Substitutions in an antibody Fv modelled against LolA

The target is the outer membrane lipoprotein carrier protein LolA from Alphaproteobacteria: MKKPKIYQSSIWIYFLIVFSVVLNYQIPTAYSQVNEIQVKISNFFKLLKSMEADFIQVGPSGNVSNGKIYLDLPGKLRIDYEKPNNILITCKGFWLTVQNRNLKTTNNIPLGSSPFSILIKKKLNFDNKSLRTDINNISGVISLKITSPENNEAEGLILEFSEKPFSLKKWIIKDTLGEITTVFIHKAKYNNKLSHLLFFPDNFPEQNNSN

The starting Fv, numbered sequentially along each chain, is: VH: QVQLTESGPGLVAPSQSLSITCTVSGFSLSDAYMHWVRQPPGKGLEWLVVIDTDDEKQYNSALKSRLSISKDNSKSQVFLKMNSLQTDDTAMYYCARSVTMRYWGQGTTLTVSS VL: DIELTQSPATLSVTPGDSVSLSCRASQSVLHFLHWYQQKSHESPRLLIKYATKSLSGIPSRFSGSGSGTDFTLSINSVETEDFGMYFCQQMPNSQITFGGGTKLEIK

This is the structural model for those sequences.
């Protein structure tokens, strides 16, 4: 079975610091259960058109940040950190724009350098050969590891779902520096229409890189 | 094994257009980031353009009005077109794969001369 | 645009010497700085990605450090095969740019 793989690099200094499992325990019954879980995960992504949620982030040093995250598939992302962090991350196309609103700085990096590229690309589905996935279910916690073959580094995104009810609960990000950030998702709302204006970066007249 | 090979006309006159082809093997072009980079003789590297897995493109802003990138996934080919050639467009032209440009072709030389 | 200034332009050394090559960005590029080696008549070769991450198959004598605006490529105990051009490259300005290069040559 072909496994898609996602590499990321980041900018994860701003984002993730922000800064940024067996022998086959399957018997035939276990194989059936894995197929059921794979179907649930596949359906989750197939039906996912948008998401709006609160998040709490724990960085590698234990620093806690919070804010709001918006996805509008395909290709649109907003991660809006509250003060004091005050970082804004937006994506609408090729570039992931990272803005420090305290310093009024803007950096644009390729989306493909980010583990989030898997979640927001036009070709997201488990039939896509460009993704590697590993699924584990331990005590009702479903762990989905996603990596891209485009990046030879095995950095990735781990999504955790509860099994009953089936629900996305957190994601774990390993950045290009090997550091781990954990993000807990709260109050998620799915598939509502979102304003396209959410996905524009802030305008900083004095620090604007209008180039 | 990943392989990239550039091919082009070698010599063209000023004001004409360039078309250079990068033929790839060992990977699916639809799964790859592809760049064009050039190097004038004895000088440094200049990035020209990238096309991503979703066919989104970003061009070197100084050259954007003259550049075009496209690809044909079924032929495993990426194309660079450049209009209104001038003598300072003389360079070695490379294609490169990956977000970080891990894989490079051997390059093809373009000379723009009357 | 972000300019990358590499220094020195030329570095003449004897095999066995340890050297440091500098790359300075005109504004922060975070850790999105990559190092390439280019030997005479060859294509560039990626050595270090994301400031500090060596590629598989790169000799351990090469290492990268720095973040923000100041970056260093270090070569411990230069070997004869290491002579050539070294370029830095940045990503976080929507315009990918290379530095002017440092030539590492035999003294």
């Amino acid at each position: 079975m072909k496994k898609p793989k996602i590499y990321q690099s980041s900018i994860w200094i701003y984002f993730l610091i922000v800064f940024s499992v067996v022998l086959n325990y399957q018997i035939p019954t276990a194989y059936s259960q894995v197929n059921e879980i794979q179907v649930k995960i596949s359906n989750f992504f197939k039906l996912l058109k948008s998401m709006e949620a609160d998040f709490i982030q724990v960085g590698p040093s234990g620093n806690v940040s919070n804010g709001k995250i918006y996805l509008d598939l395909p290709g649109k992302l907003r991660i809006d950190y509250e003060k004091p962090n005050n970082i804004l991350i937006t994506c609408k196309g090729f570039w992931l724009t990272v803005q420090n609103r305290n310093l009024k700085t803007t950096n644009n990096i390729p989306l493909g350098s980010s583990p989030f590229s898997i979640l927001i690309k036009k070709k997201l589905n488990f039939d896509n050969k460009s993704l590697r996935t590993d699924i584990n279910n331990i005590s009702g916690v479903i762990s989905l590891k996603i990596t891209s073959p485009e990046n030879n580094e095995a950095e990735g995104l781990i999504l955790e779902f509860s099994e009953k009810p089936f629900s996305l609960k957190k994601w774990i990000i390993k950045d290009t520096l090997g550091e781990i950030t954990t993000v807990f998702i709260h109050k998620a709302k799915y598939n509502n229409k979102l304003s396209h204006l959410l996905f524009f970066p802030d305008n900083f007249p004095e620090q604007n890189n209008s180039n | 094994q990943v392989q990239l090979t550039e091919s082009g006309p070698g010599l063209v006159a000023p004001s004409q257009s360039l078309s250079i082809t990068c033929t790839v093997s060992g990977f699916s072009l639809s799964d790859a980031y592809m760049h064009w980079v050039r190097q004038p003789p004895g000088k440094g590297l200049e990035w020209l353009v990238v096309i991503d897995t979703d066919d989104e493109k970003q061009y070197n802003s100084a050259l954007k009005s003259r550049l075009s990138i496209s690809k044909d996934n079924s032929k495993s080919q990426v194309f660079l077109k450049m209009n209104s050639l001038q003598t300072d467009d003389t360079a070695m032209y490379y294609c490169a794969r990956s977000v970080t440009m891990r894989y490079w072709g051997q390059g093809t030389t373009l000379t723009v001369s009357s | 645009d972000i300019e990358l200034t590499q220094s020195p332009a030329t570095l003449s050394v004897t095999p066995g010497d340890s050297v440091s090559l500098s790359c300075r960005a005109s504004q922060s590029v975070l850790h999105f700085l990559h190092w390439y080696q280019q030997k005479s008549h060859e294509s560039p070769r990626l050595l270090i990605k994301y400031a500090t991450k060596s590629l598989s198959g790169i000799p351990s004598r090469f290492s990268g450090s720095g973040s923000g605006t100041d970056f260093t490529l270090s070569i411990n105990s230069v070997e004869t095969e290491d002579f050539g051009m070294y370029f830095c490259q940045q990503m976080p300005n929507s315009q990918i740019t290379f530095g002017g290069g440092t030539k590492l040559e035999i003294k």

All structures and binding effects described here are computed predictions, not experimental findings.

If heavy-chain T53Y is applied to the starting design, the first parent, predicted binding goes down. T53, in CDR-H2, only grazes target K121. The variant cannot be placed reliably on LolA, so a lack of room for the ring is only a possible cause.

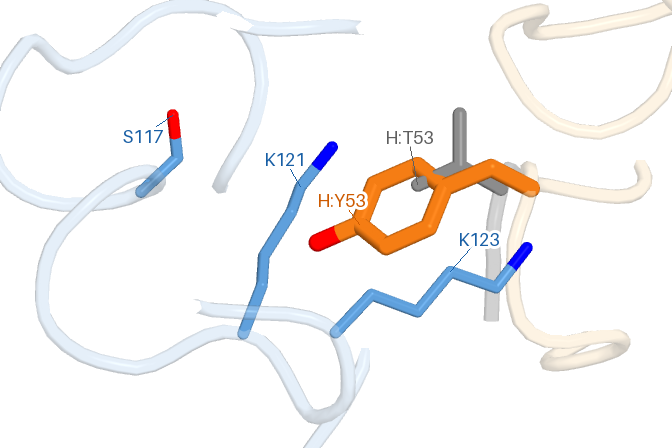
Heavy-chain T53Y laid onto the parent's pose near target K121, with the old side chain gray, the new one orange and target residues blue. Throughout, dashed lines are the polar contacts of just the one model drawn; the text goes by what most predictions agree on, which may be fewer bonds.

Should heavy-chain D54E be made, modelled recognition deteriorates. D54, also in CDR-H2, lies against target K121 and K122 and hydrogen-bonds to the K122 backbone. The variant's position is uncertain, but since the charge is retained, the extra length probably matters.

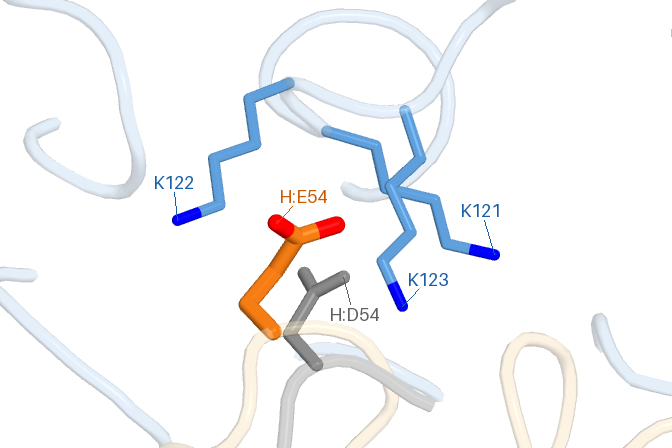
Heavy-chain D54E beside target K121, K122 and K123.

For this binder, heavy-chain D52E and Q58R with light-chain P92R are predicted to hinder binding. In the parent, D52 touches target F94, Q58 hydrogen-bonds to target W95, and P92 meets target I109. Long charged side chains may suit these hydrophobic partners poorly, but no dependable complex emerges and no substitution can be singled out.

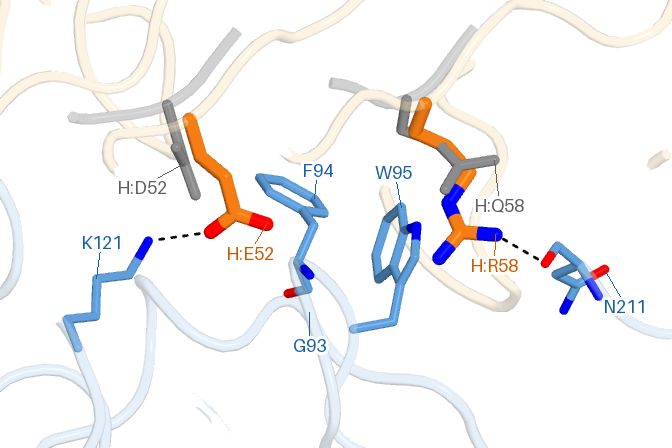
Heavy-chain D52E and Q58R near target F94 and W95.

With heavy-chain S98R and V99Y and light-chain S94Y in place, the binder underperforms the parent in the model. In CDR-H3, S98 skims target E150 and V99 rests against target G112, while S94 in CDR-L3 touches target W95 and hydrogen-bonds to target N108. All the replacements are larger, so crowding is plausible, though the variant's binding mode is unresolved.

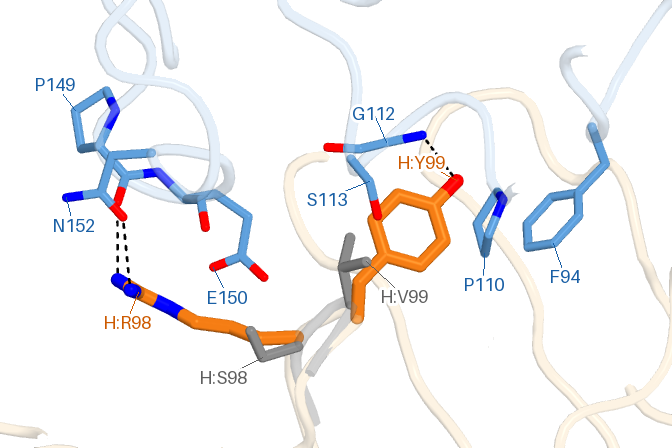
Heavy-chain V99Y and S98R near target G112 and E150.

The light-chain Y50I variant's computed affinity is lower than the parent's. The Y50 ring, in CDR-L2, lies against target T176. Isoleucine may lack the reach and flat face for this contact, although no trustworthy structure is available to check.

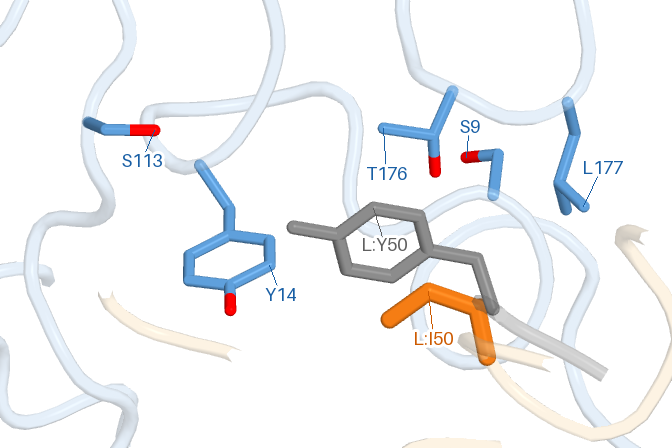
Light-chain Y50I near target S113, T176 and L177.

Where light-chain K53I is made, predicted affinity slips. K53, in CDR-L2, contacts target L177, an apparently suitable partner for isoleucine. The variant does not dock convincingly, so a need for lysine's length or polar tip remains an inference.

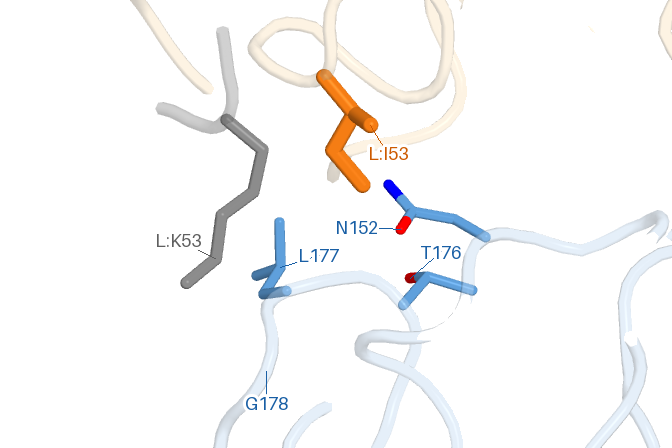
Light-chain K53I beside target T176, L177 and G178.

If light-chain S94N is applied, predicted binding goes up, and the variant becomes the parent. Serine touches target W95 and hydrogen-bonds to target N108, whereas asparagine lies against and hydrogen-bonds to both. The amide, longer and able both to donate and to accept, apparently bridges them better than a hydroxyl.

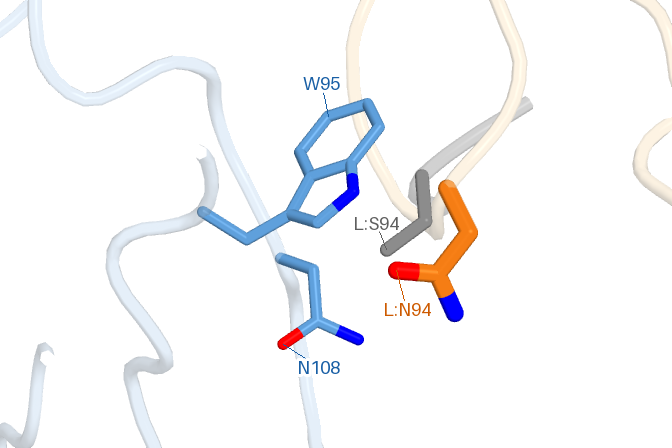
Light-chain S94N with target W95 and N108.

Should light-chain N93F be made, modelled recognition deteriorates sharply. N93, in CDR-L3, pairs its backbone with that of target N108 in a strand, and its side chain bonds to the same backbone. Phenylalanine cannot make that side-chain bond, a likely cause, though the variant has no reliable placement.

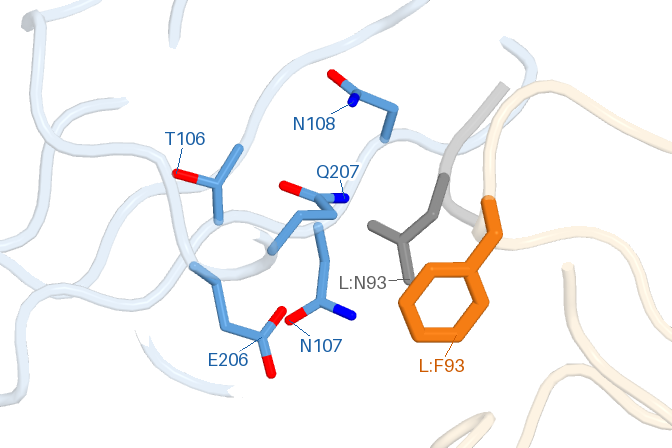
Light-chain N93F beside target T106, N107 and N108.

For this binder, heavy-chain E56N and V99L with light-chain K53R help predicted binding, and all are carried forward. In CDR-H2, N56 keeps the contact with target F94 and adds G93. The larger L99 retains target G112 and S113 and reaches P110. R53 still touches target L177, moves its hydrogen bond from that residue's backbone to that of T176, and forms a salt bridge with E155. Nearby, light-chain F32 gains target P110, while light-chain S28 and P92 lose their holds on target N107 and I109, respectively. The credit cannot be divided among the substitutions.

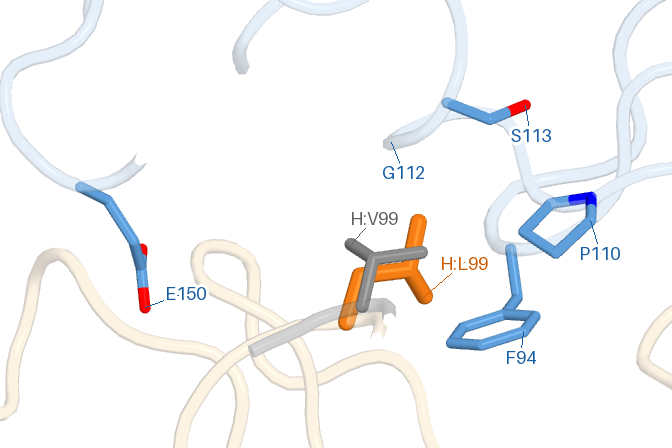
Heavy-chain V99L near target P110, G112 and S113.

With light-chain F32K in place, the binder is predicted to underperform the parent. F32, in CDR-L1, covers target I109 and P110. Lysine keeps I109 and reaches target S113, bonding to its backbone, but gives up P110, and light-chain L30 loses target N107. The new polar bond apparently does not repay the lost ring on this nonpolar patch.

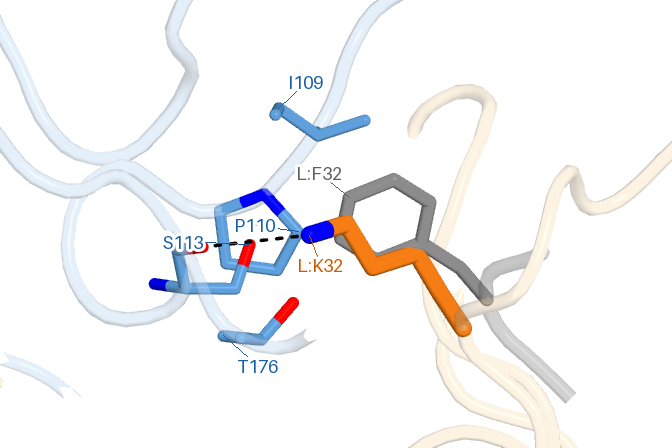
Light-chain F32K with target I109, P110 and S113.

The computed affinity of the light-chain R53N, N93S and N94V variant is far lower than the parent's. Position 53 loses the charge that pairs with target E155, and positions 93 and 94 lose the amides that bond to target N108. Any of these could be responsible, and the model settles on no clear complex.

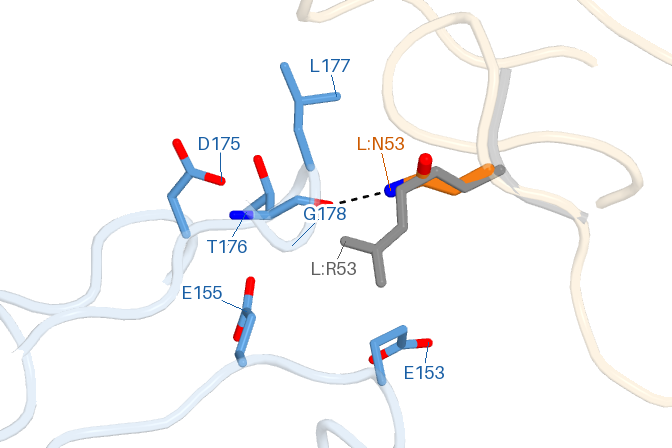
Light-chain R53N near target E155, T176 and L177.

Where light-chain P92F is made, predicted affinity climbs, giving a new parent. Proline only brushes target W95, N108 and I109, while phenylalanine sits firmly against N107 and I109. Light-chain I96 also gains target F94 and W95, although light-chain L30 loses N107. The ring probably fills underused space and may help seat CDR-L3.

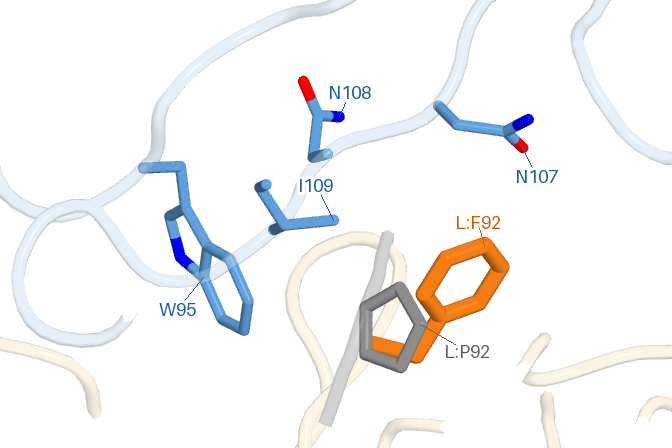
Light-chain P92F with target W95, N107, N108 and I109.

If heavy-chain L99Y is applied with light-chain F32I and L55I, predicted binding goes down steeply. Y99 keeps target F94, P110 and G112 but loses S113. I32 preserves the contacts with target I109 and P110, and position 55 makes no lasting contact either way. Elsewhere, heavy-chain D31 loses its hydrogen bonds to target N128 and S130, and heavy-chain Y33 its bond to the target G112 backbone. Tyrosine may displace the heavy chain, which would fit the earlier V99Y combination, but neither step isolates it.

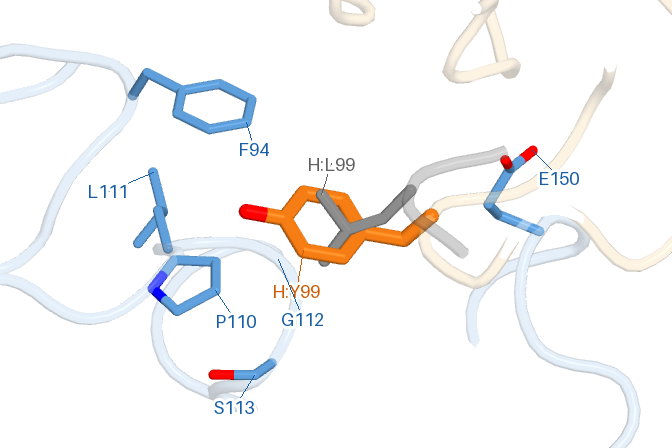
Heavy-chain L99Y near target F94, P110, G112 and S113.

Should heavy-chain D31Y be made, modelled recognition continues about unaltered, and the parent is kept. D31, in CDR-H1, hydrogen-bonds to target N128 and S130. Tyrosine instead spreads across target K121, N128, S130, L131 and P149 and bonds to the K123 and N125 backbones. The wider contact seems merely to offset the bonds given up.

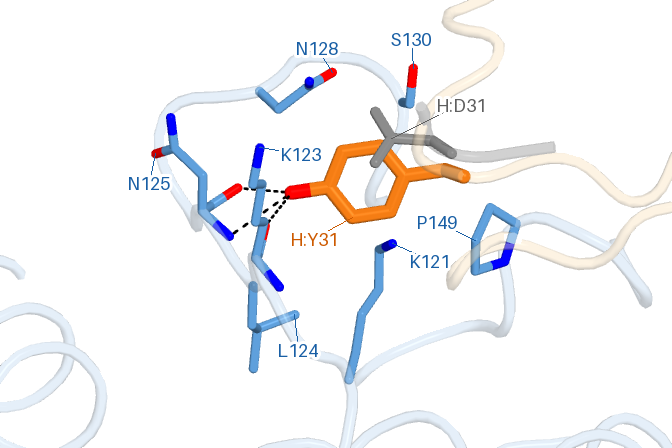
Heavy-chain D31Y among target K121, K123, N125, N128, S130 and P149.

For this binder, heavy-chain L99I is roughly binding-neutral in the model and is not adopted. Isoleucine keeps target F94, P110 and G112 but not S113. Light-chain F32 shifts from P110 to S113, and light-chain Y50 gains a hydrogen bond to that serine. These adjustments seem to compensate, so either isomer fits.

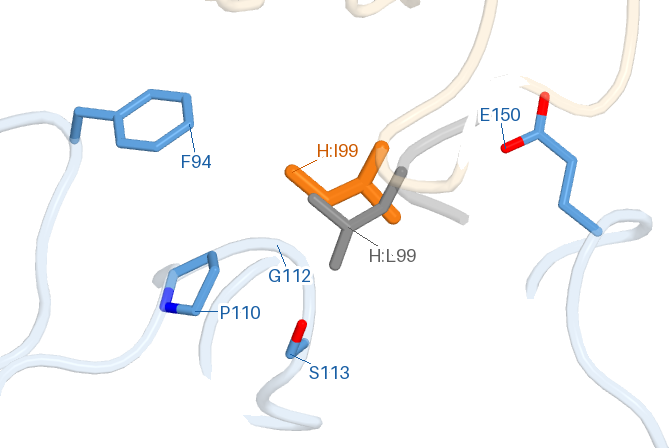
Heavy-chain L99I near target F94, P110, G112 and S113.

With heavy-chain D52Y and light-chain Y50T and R53I in place, the binder falls far short of the parent in predicted binding. Y52 leaves target F94 and only grazes K121. T50 and I53 no longer hold target S113, T176 or L177, the Fv shifts, and heavy-chain D31 loses its bond to target S130. The loss of CDR-L2 contacts echoes the earlier single substitutions there, though D52Y may contribute.

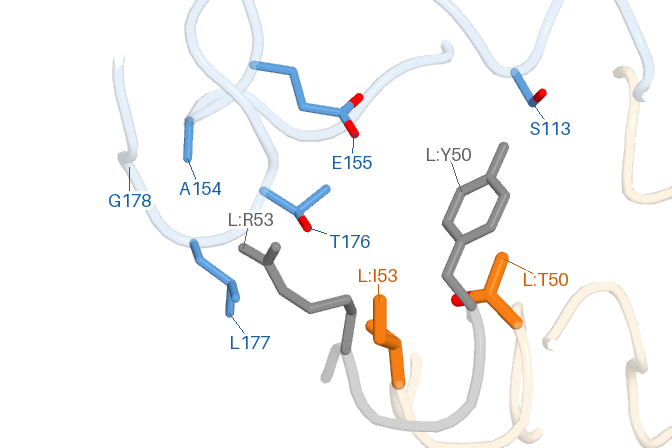
Light-chain R53I and Y50T near target S113, T176 and L177.

The light-chain R53Q, N93F and N94S variant's computed affinity is much lower than the parent's. Q53 engages target T176 but loses L177. F93 retains the backbone pairing with target N108 but not the side-chain bonds to N107 and the N108 backbone. S94 bonds to N108 but no longer to target W95. Heavy-chain N56, light-chain F32 and light-chain I96 also lose target F94, P110 and W95, respectively. The earlier results at positions 93 and 94 suggest that both contribute.

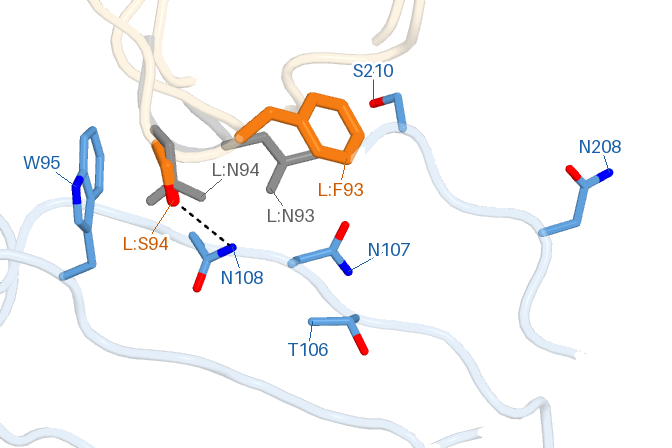
Light-chain N93F and N94S with target W95, N107 and N108.

The best design carries heavy-chain E56N and V99L and light-chain K53R, P92F and S94N. It has a confidently modelled interface and is predicted to bind far better than the starting Fv: VH: QVQLTESGPGLVAPSQSLSITCTVSGFSLSDAYMHWVRQPPGKGLEWLVVIDTDDNKQYNSALKSRLSISKDNSKSQVFLKMNSLQTDDTAMYYCARSLTMRYWGQGTTLTVSS VL: DIELTQSPATLSVTPGDSVSLSCRASQSVLHFLHWYQQKSHESPRLLIKYATRSLSGIPSRFSGSGSGTDFTLSINSVETEDFGMYFCQQMFNNQITFGGGTKLEIK

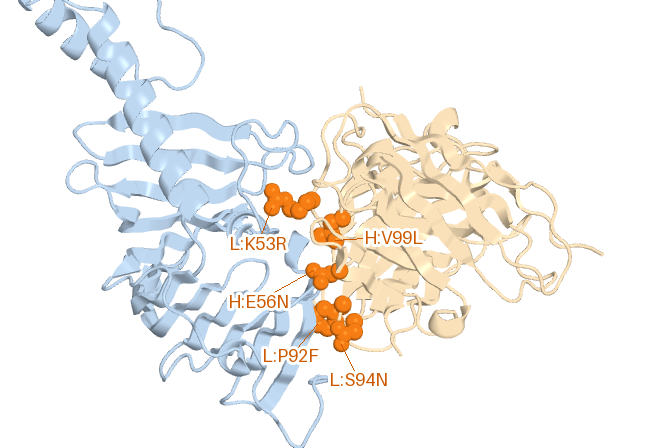
The final complex, with the target pale blue, the binder pale orange and side chains that differ from the start as orange spheres.

Against LolA, the predictions favor a CDR-L3 closely fitted to target W95 and N107 to I109, with an aromatic ring at light-chain 92 and asparagines at 93 and 94. Over target I109 to S113, they favor phenylalanine at light-chain 32 and leucine or isoleucine at heavy-chain 99. Near target T176 and L177, they favor tyrosine at light-chain 50 and a long basic residue at 53. Heavy-chain Y33, D52, N56 and Q58 gather around target F94 in the best design, while heavy-chain 31 accepts either aspartate or tyrosine.

The predictions argue against a ring at light-chain 93, lysine at light-chain 32, isoleucine at light-chain 50 or 53, and the enlargements tried at heavy-chain 53 and 54. Tyrosine at heavy-chain 99 is also suspect, though it appears only in combinations.